# Nanobody mutants against an ArnR1-like winged helix-turn-helix protein

The target was an archaeal ArnR1-like winged helix-turn-helix domain-containing protein.

Target sequence: MVKDYRSKTKIIADILESINQQGHAKPTKILLDANLSYDRLVKYLDMLVEKKLVERVENSETMYVLTEKGLEFLMEYKRFERFAAAFGLRL

Starting nanobody (VHH), numbered sequentially rather than by an antibody scheme: QLQLVESGGGLVQAGGSMRLSCAASGSIRNDYMGWHRQAPGKQRELVAAIYGVITVYDDSVKGRFTISRDNTKNTVYLQMNSLKVEDTAVYYCARATPSSLGFDYWGQGTQVTVSS

Structure prediction before any mutation:
Amino acid sequence: MVKDYRSKTKIIADILESINQQGHAKPTKILLDANLSYDRLVKYLDMLVEKKLVERVENSETMYVLTEKGLEFLMEYKRFERFAAAFGLRL
Amino acid sequence: QLQLVESGGGLVQAGGSMRLSCAASGSIRNDYMGWHRQAPGKQRELVAAIYGVITVYDDSVKGRFTISRDNTKNTVYLQMNSLKVEDTAVYYCARATPSSLGFDYWGQGTQVTVSS
Repeated sequence: MVKDYRSKTKIIADILESINQQGHAKPTKILLDANLSYDRLVKYLDMLVEKKLVERVENSETMYVLTEKGLEFLMEYKRFERFAAAFGLRL
Repeated sequence: QLQLVESGGGLVQAGGSMRLSCAASGSIRNDYMGWHRQAPGKQRELVAAIYGVITVYDDSVKGRFTISRDNTKNTVYLQMNSLKVEDTAVYYCARATPSSLGFDYWGQGTQVTVSS
């Protein structure tokens, strides 16, 4: 079992990045990209939908897309990451 | 103009804890806030920063220091645990914006002294 030492915010950013790269994201791909257990991913995705950072799209299968707010969060996260790196700090 | 006032510094034994506060005279809700420190004879270094809920730490303090904020009080905190003699420095609170070229407002500093 691999221990996860990432902050909650880093985990959220990893999830949003996976969704951003897929466009219409499959949960199985998000699971792999964000390195989470299924139970943890479901909890994060439920919270992200509630906070309106992602939307659930249900056709023949459940998929996820970023909202405008979710993309803004991801872009601001990356911007702050770059600012912090200029001072020798890594998120 | 924005003013930043640090408090909470002082003398503490190694292994102890201390909490610094930084009171801002106006809203810091959309700002990058950081704690810097400067030890005698050394350059000032950023040790922690916060933007919204996103935090970042220097490796030397990771796991020991926690930056947080209270937007209703326009206040930023630095909780320092497991303090080491090497943490002895003047600690400064500073502000940047996403559009600024680095930190543009600074507090006067508060002395933290860790004795062995």

All structures and binding outcomes here were computed, and none was measured.

## G52L

G52, in the binder's CDR2, had no stable contact with the target. In the model, G52L likely made the nanobody a tighter binder than the starting design, and this mutant became the parent sequence. The leucine found no lasting target partner either, so the contacts did not explain the gain. Replacing a flexible glycine may have steadied the loop.

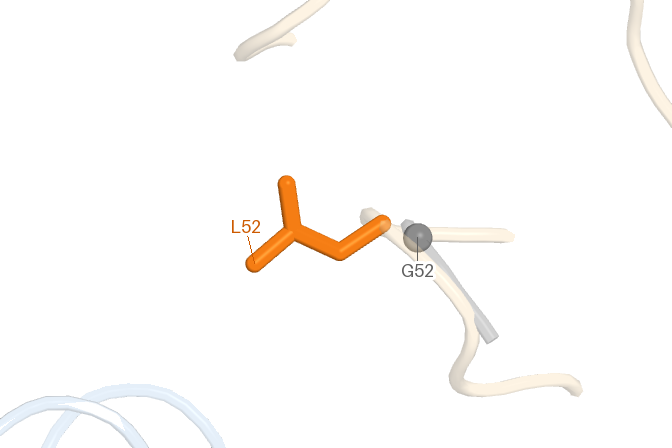
G52L, with the old side chain in gray and the new one in orange; target residues, blue in close-ups, were too distant to be drawn. Dashes in these pictures mark polar contacts in a single prediction; the text goes by what most predictions agree on, which may be fewer bonds.

## Y32W

The binder's CDR1 residue Y32 lay against F80 and F83, two aromatic residues on a target helix. When evaluated, Y32W was predicted to bind far more weakly than the parent sequence, and it was dropped. The mutant could not be placed reliably on the target, leaving its contacts unknown. The larger indole may not have fitted beside the two phenylalanines.

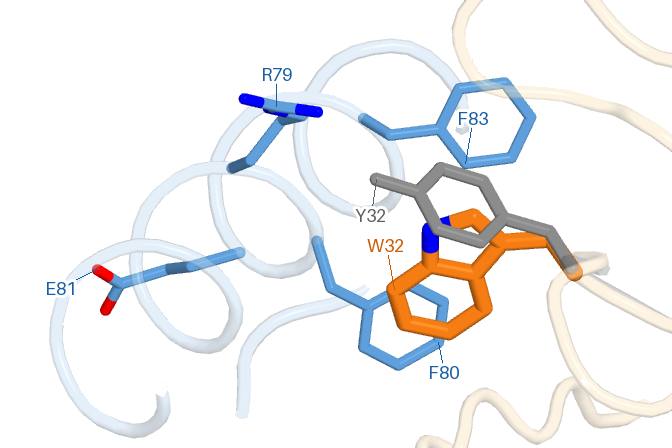
Y32W laid onto the parent's pose, with target R79, F80, E81 and F83.

## Y51I

Y51, in the binder's CDR2, hydrogen-bonded to target E76 and packed against both E76 and F80. With Y51I installed, the nanobody was expected to be a far inferior binder, so the parent sequence was retained. Isoleucine still touched both target residues, and binder D58 gained contact with target L89, but the hydrogen bond was gone. Covering a carboxylate with a nonpolar group while removing its polar partner was probably costly.

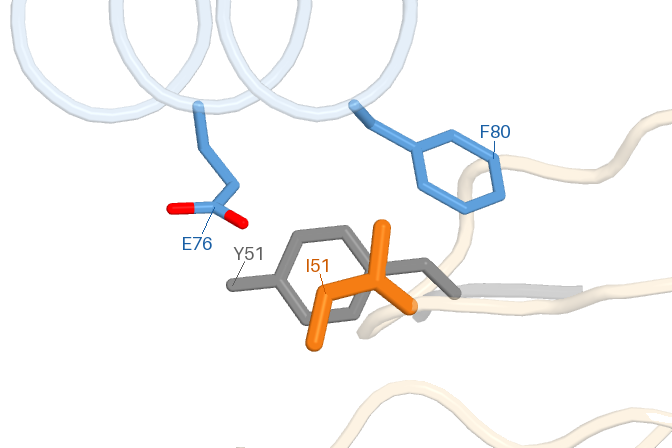
Y51I, with target E76 and F80.

## A49M

The small side chain of binder A49, in CDR2, touched target F80. A49M left predicted binding neither clearly tighter nor looser than that of the parent sequence, and it was not kept. Methionine reached target F80, F83 and A84, and binder D58 picked up target L89, while binder V56 lost target A84. The longer side chain seemed to redistribute the packing without improving it.

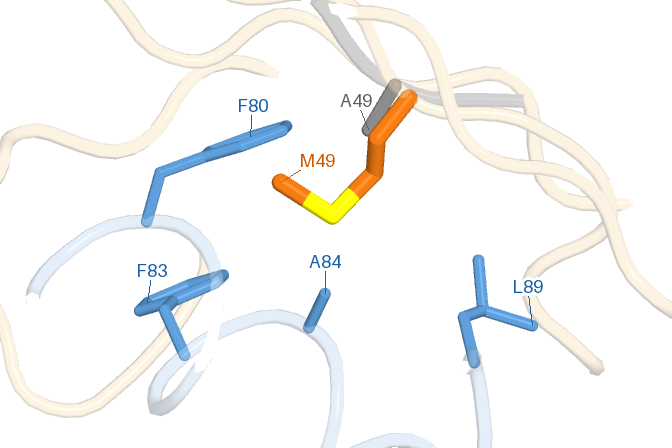
A49M, with target F80, F83, A84 and L89.

## V56I

Binder V56, in CDR2, sat between the target's helical F80 and A84 and its loop residues L89, R90 and L91. On evaluation, V56I was modelled as binding much more weakly than the parent sequence, and valine stayed. Isoleucine gained target E81 and lost R90, keeping the other contacts, while binder D58 settled against target L89. Valine may already have filled this niche, so that even one more methylene disturbed the fit.

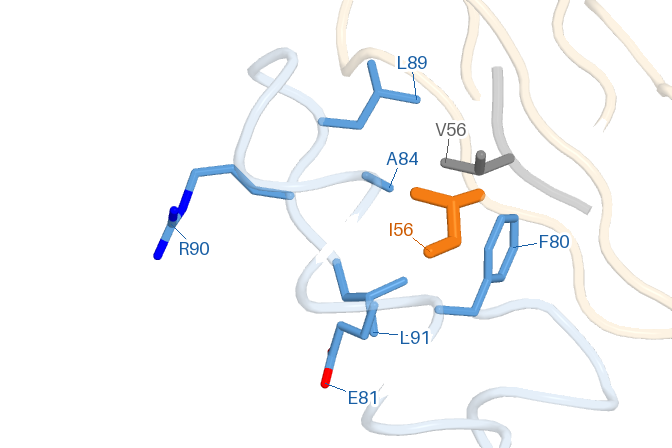
V56I, with target F80, E81, A84, L89, R90 and L91.

## D58W

In the parent sequence, the binder's CDR2 residue D58 only grazed target L89. With D58W in place, the nanobody was predicted to be an inferior binder, and the mutation was discarded. Tryptophan packed against target G88 and L89, so the contacts alone did not account for the loss. A large ring may have been a poor trade for a well-solvated charge at the edge of the interface.

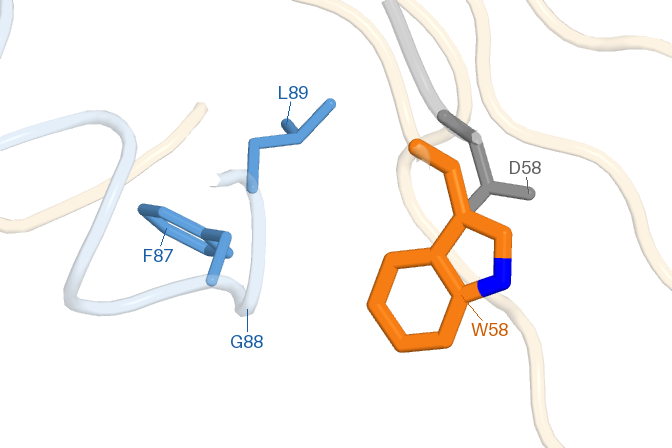
D58W, with target F87, G88 and L89.

## Y51L

Binder Y51 still rested on target E76 and F80 and hydrogen-bonded to the glutamate. Y51L likely made the modelled nanobody a looser binder than the parent sequence, and it was not adopted. Leucine preserved the packing but could not form the hydrogen bond, and binder P98 lost contact with target R79. As with isoleucine, a purely nonpolar side chain appeared to be a poor neighbour for E76.

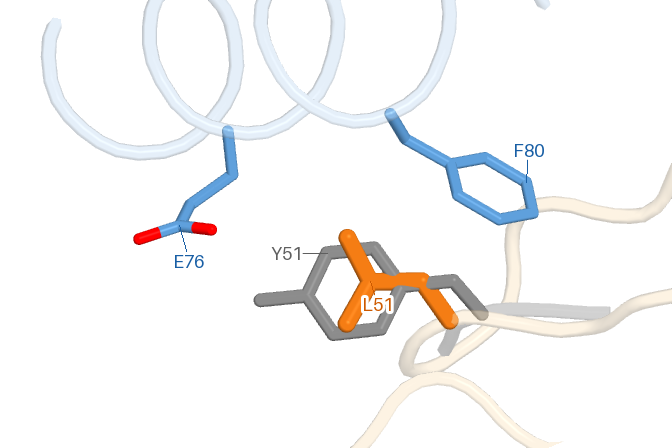
Y51L, with target E76 and F80.

## Y32R

This mutation put arginine in place of binder Y32, the ring lying against target F80 and F83. Once evaluated, Y32R was computed to bind far more weakly than the parent sequence, which remained unchanged. No dependable binding mode emerged from which to read contacts. Together with Y32W, the result suggested that this aromatic patch suited an uncharged ring of about tyrosine's size.

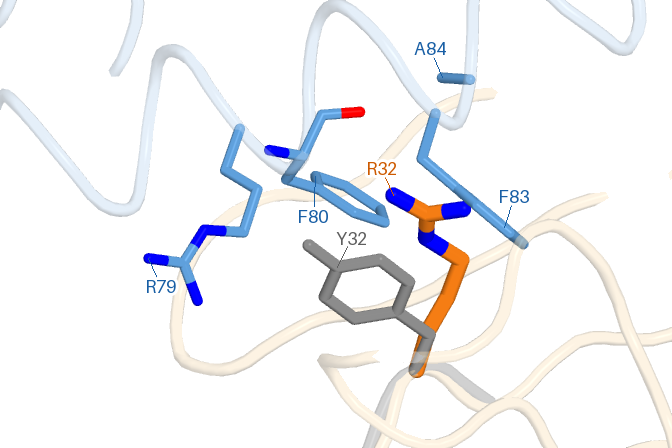
Y32R laid onto the parent's pose, with target R79, F80, F83 and A84.

## Y51R

Arginine next replaced binder Y51, which touched target F80 and hydrogen-bonded to target E76. Carrying Y51R, the nanobody was expected to prove a far inferior binder to the parent sequence, and it was set aside. Arginine can pair with glutamate, but the modelled complex was too uncertain to establish such a pair or to explain the loss.

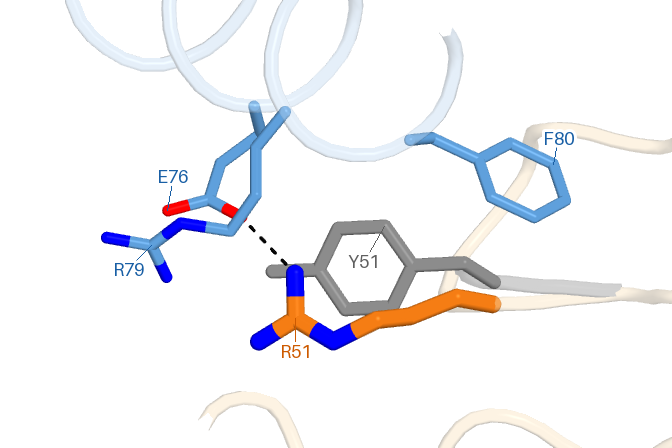
Y51R, with target E76, R79 and F80.

## P98D

P98, in the binder's CDR3, leaned on target R79. P98D was predicted to make the nanobody a much looser binder than the parent sequence, so proline was kept. The aspartate formed a salt bridge with R79, but binder Y51 lost its packing against target E76. An ion pair competing with water may have been worth less than the rigidity that proline gave the loop.

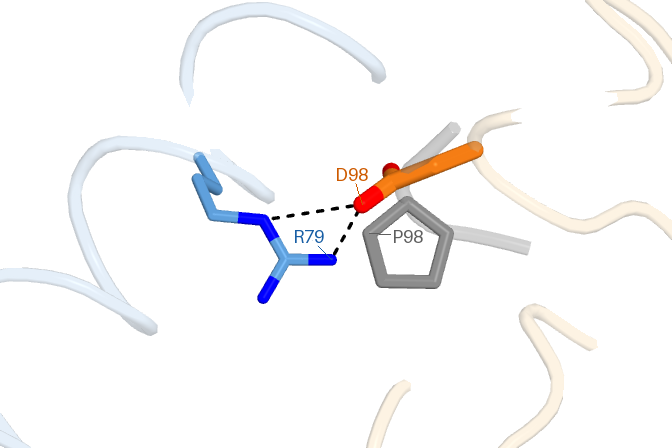
P98D, with target R79.

## I54F

Binder I54, in CDR2, contacted the target's helical residues T9, Y77 and F80. When evaluated, I54F was predicted to bind more strongly than the parent sequence, which then became G52L+I54F. Phenylalanine kept those contacts and extended to target F73 and E76. Binder L52 also met target E76, and binder D58 packed against target L89. The broad ring probably filled this aromatic-lined site more completely than isoleucine had.

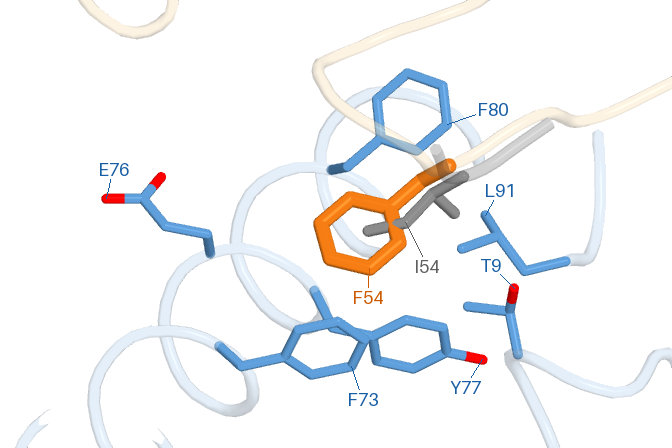
I54F, with target T9, F73, E76, Y77, F80 and L91.

## F54N

The binder's new F54 spanned target T9, F73, E76, Y77 and F80. With F54N installed, the nanobody was computed to be a far inferior binder to the parent sequence, and phenylalanine stayed. The model gave no trustworthy placement for this mutant. A short polar amide presumably could not supply the hydrophobic packing that isoleucine and, more fully, phenylalanine had provided.

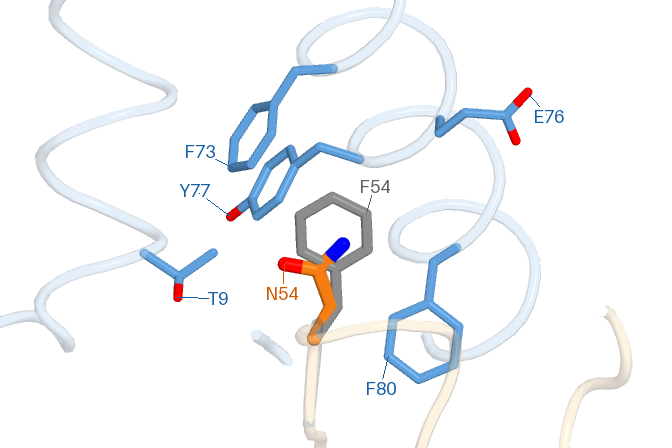
F54N laid onto the parent's pose, with target T9, F73, E76, Y77 and F80.

## Y51L on G52L+I54F

With F54 in the binder, Y51 retained its hydrogen bond to target E76 and its packing against E76 and F80. In this background, Y51L was predicted to make a far looser binder than the parent sequence, and it was rejected. Leucine touched only F80. Losing both kinds of contact with E76, with nothing gained elsewhere, was the likely cause.

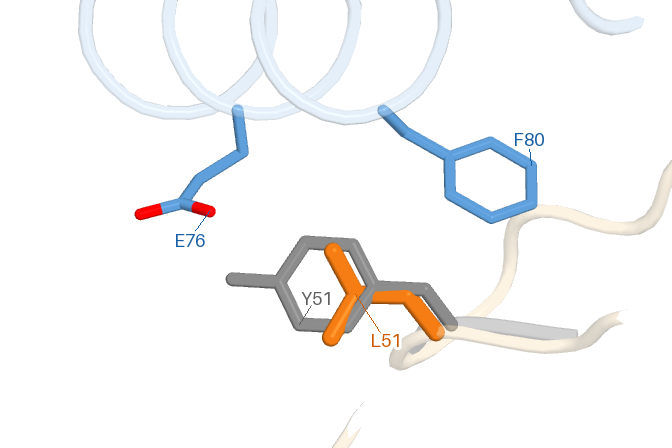
Y51L, with target E76 and F80.

## V53I

V53, in the binder's CDR2, made only glancing contact with target F73. On evaluation, V53I was expected to bind more weakly than the parent sequence, and it was not carried forward. Isoleucine packed more fully against F73, so the contacts offered no explanation for the decline. As at binder position 56, enlarging a valine was not a harmless change.

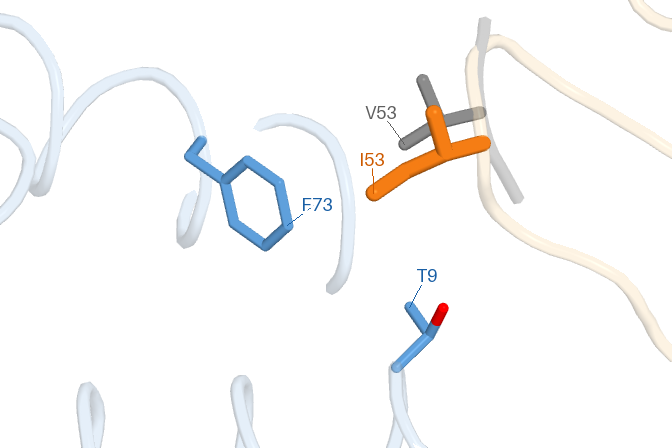
V53I, with target T9 and F73.

## Y51R on G52L+I54F

Arginine again replaced binder Y51, the partner of target E76 and F80. With Y51R installed here, the nanobody was predicted to be a roughly equivalent binder, and the parent sequence stood. Arginine formed a salt bridge with E76 and packed against F80, but lay near the like-charged target R79. Binder A49 lost target F80, and binder V56 lost target R90, so gains and costs may have cancelled. The earlier Y51R mutant differed only at position 54, suggesting that F54 anchored the binder well enough to tolerate arginine.

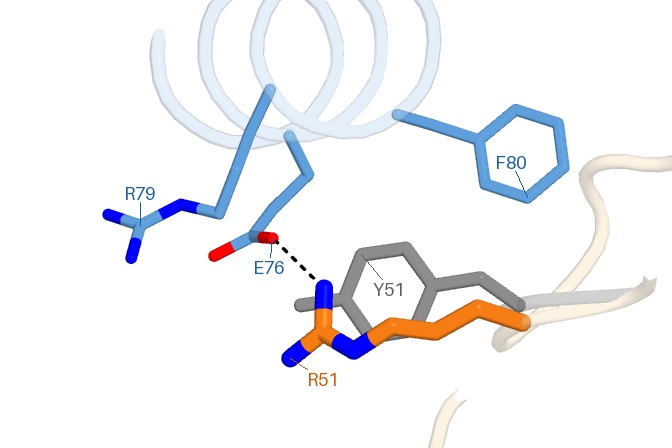
Y51R, with target E76, R79 and F80.

## Y51G

Y51G removed the binder side chain that hydrogen-bonded to target E76 and packed against E76 and F80. In the model, it likely made the nanobody a tighter binder than the parent sequence, and Y51G+G52L+I54F became the new parent. Glycine scarcely reached F80, but binder Y32 now hydrogen-bonded to and packed against E76, which binder V53 also touched. Vacating the space apparently let these neighbours take over, whereas leucine and isoleucine had occupied it without offering a polar group.

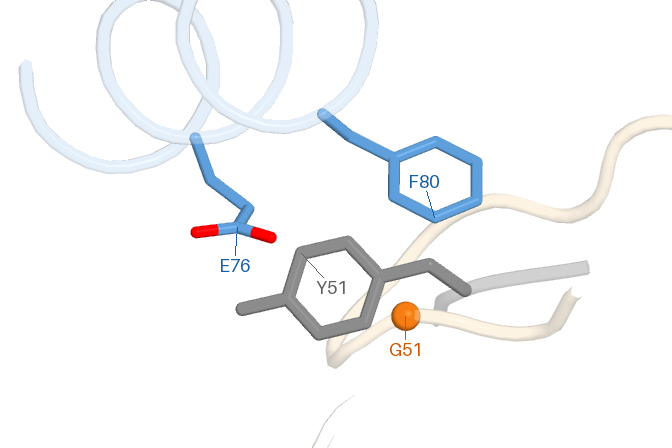
Y51G, with target E76 and F80.

## L101E

L101, in the binder's CDR3, rested against target A86. When evaluated, L101E was predicted to bind about as strongly as the parent sequence, and leucine was retained. Glutamate made no persistent target contact, which suggested that the small hydrophobic contact with A86 had contributed little.

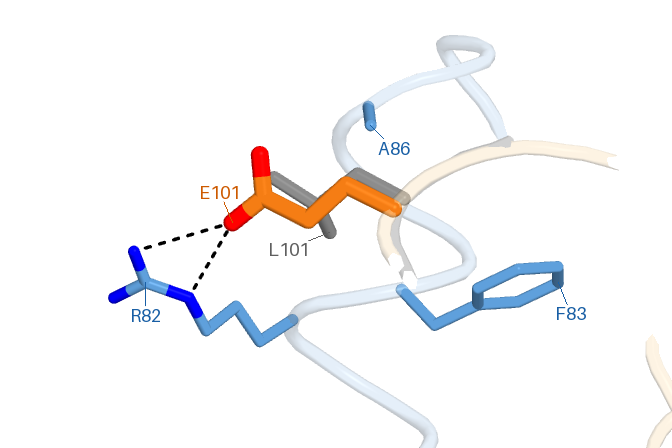
L101E, with target R82, F83 and A86.

## Y51G+G52L+I54F

The best design of the series was Y51G+G52L+I54F, with all of its mutations in CDR2. It was predicted to bind far better than the starting nanobody, and its interface was modelled with confidence.

Final sequence: QLQLVESGGGLVQAGGSMRLSCAASGSIRNDYMGWHRQAPGKQRELVAAIGLVFTVYDDSVKGRFTISRDNTKNTVYLQMNSLKVEDTAVYYCARATPSSLGFDYWGQGTQVTVSS

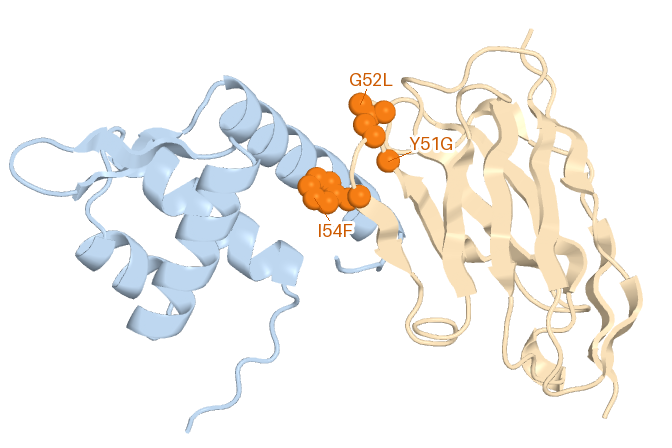
The whole final complex, with the target in pale blue, the binder in pale orange and the side chains that differ from the start as orange spheres.

Overall, the predictions favored a binder that covered the target's aromatic helical face, from F73 to F87, with well-fitted hydrophobic side chains. On the binder, that meant phenylalanine at 54, tyrosine at 32 and a compact valine at 56, with proline preferred to aspartate at 98. Leucine beat glycine at 52, and alanine sufficed at 49. Binder L46, A96 and F103 together covered target F83, F87 and L89, but were never varied.

The predictions also favored a polar partner for target E76, supplied best by binder Y32 once position 51 was glycine, an arrangement tested only alongside L52 and F54. They disfavored leucine or isoleucine at binder position 51, tryptophan or arginine at 32, a small polar residue at 54, and extra bulk at 53, 56 or 58, even where that bulk made new contacts.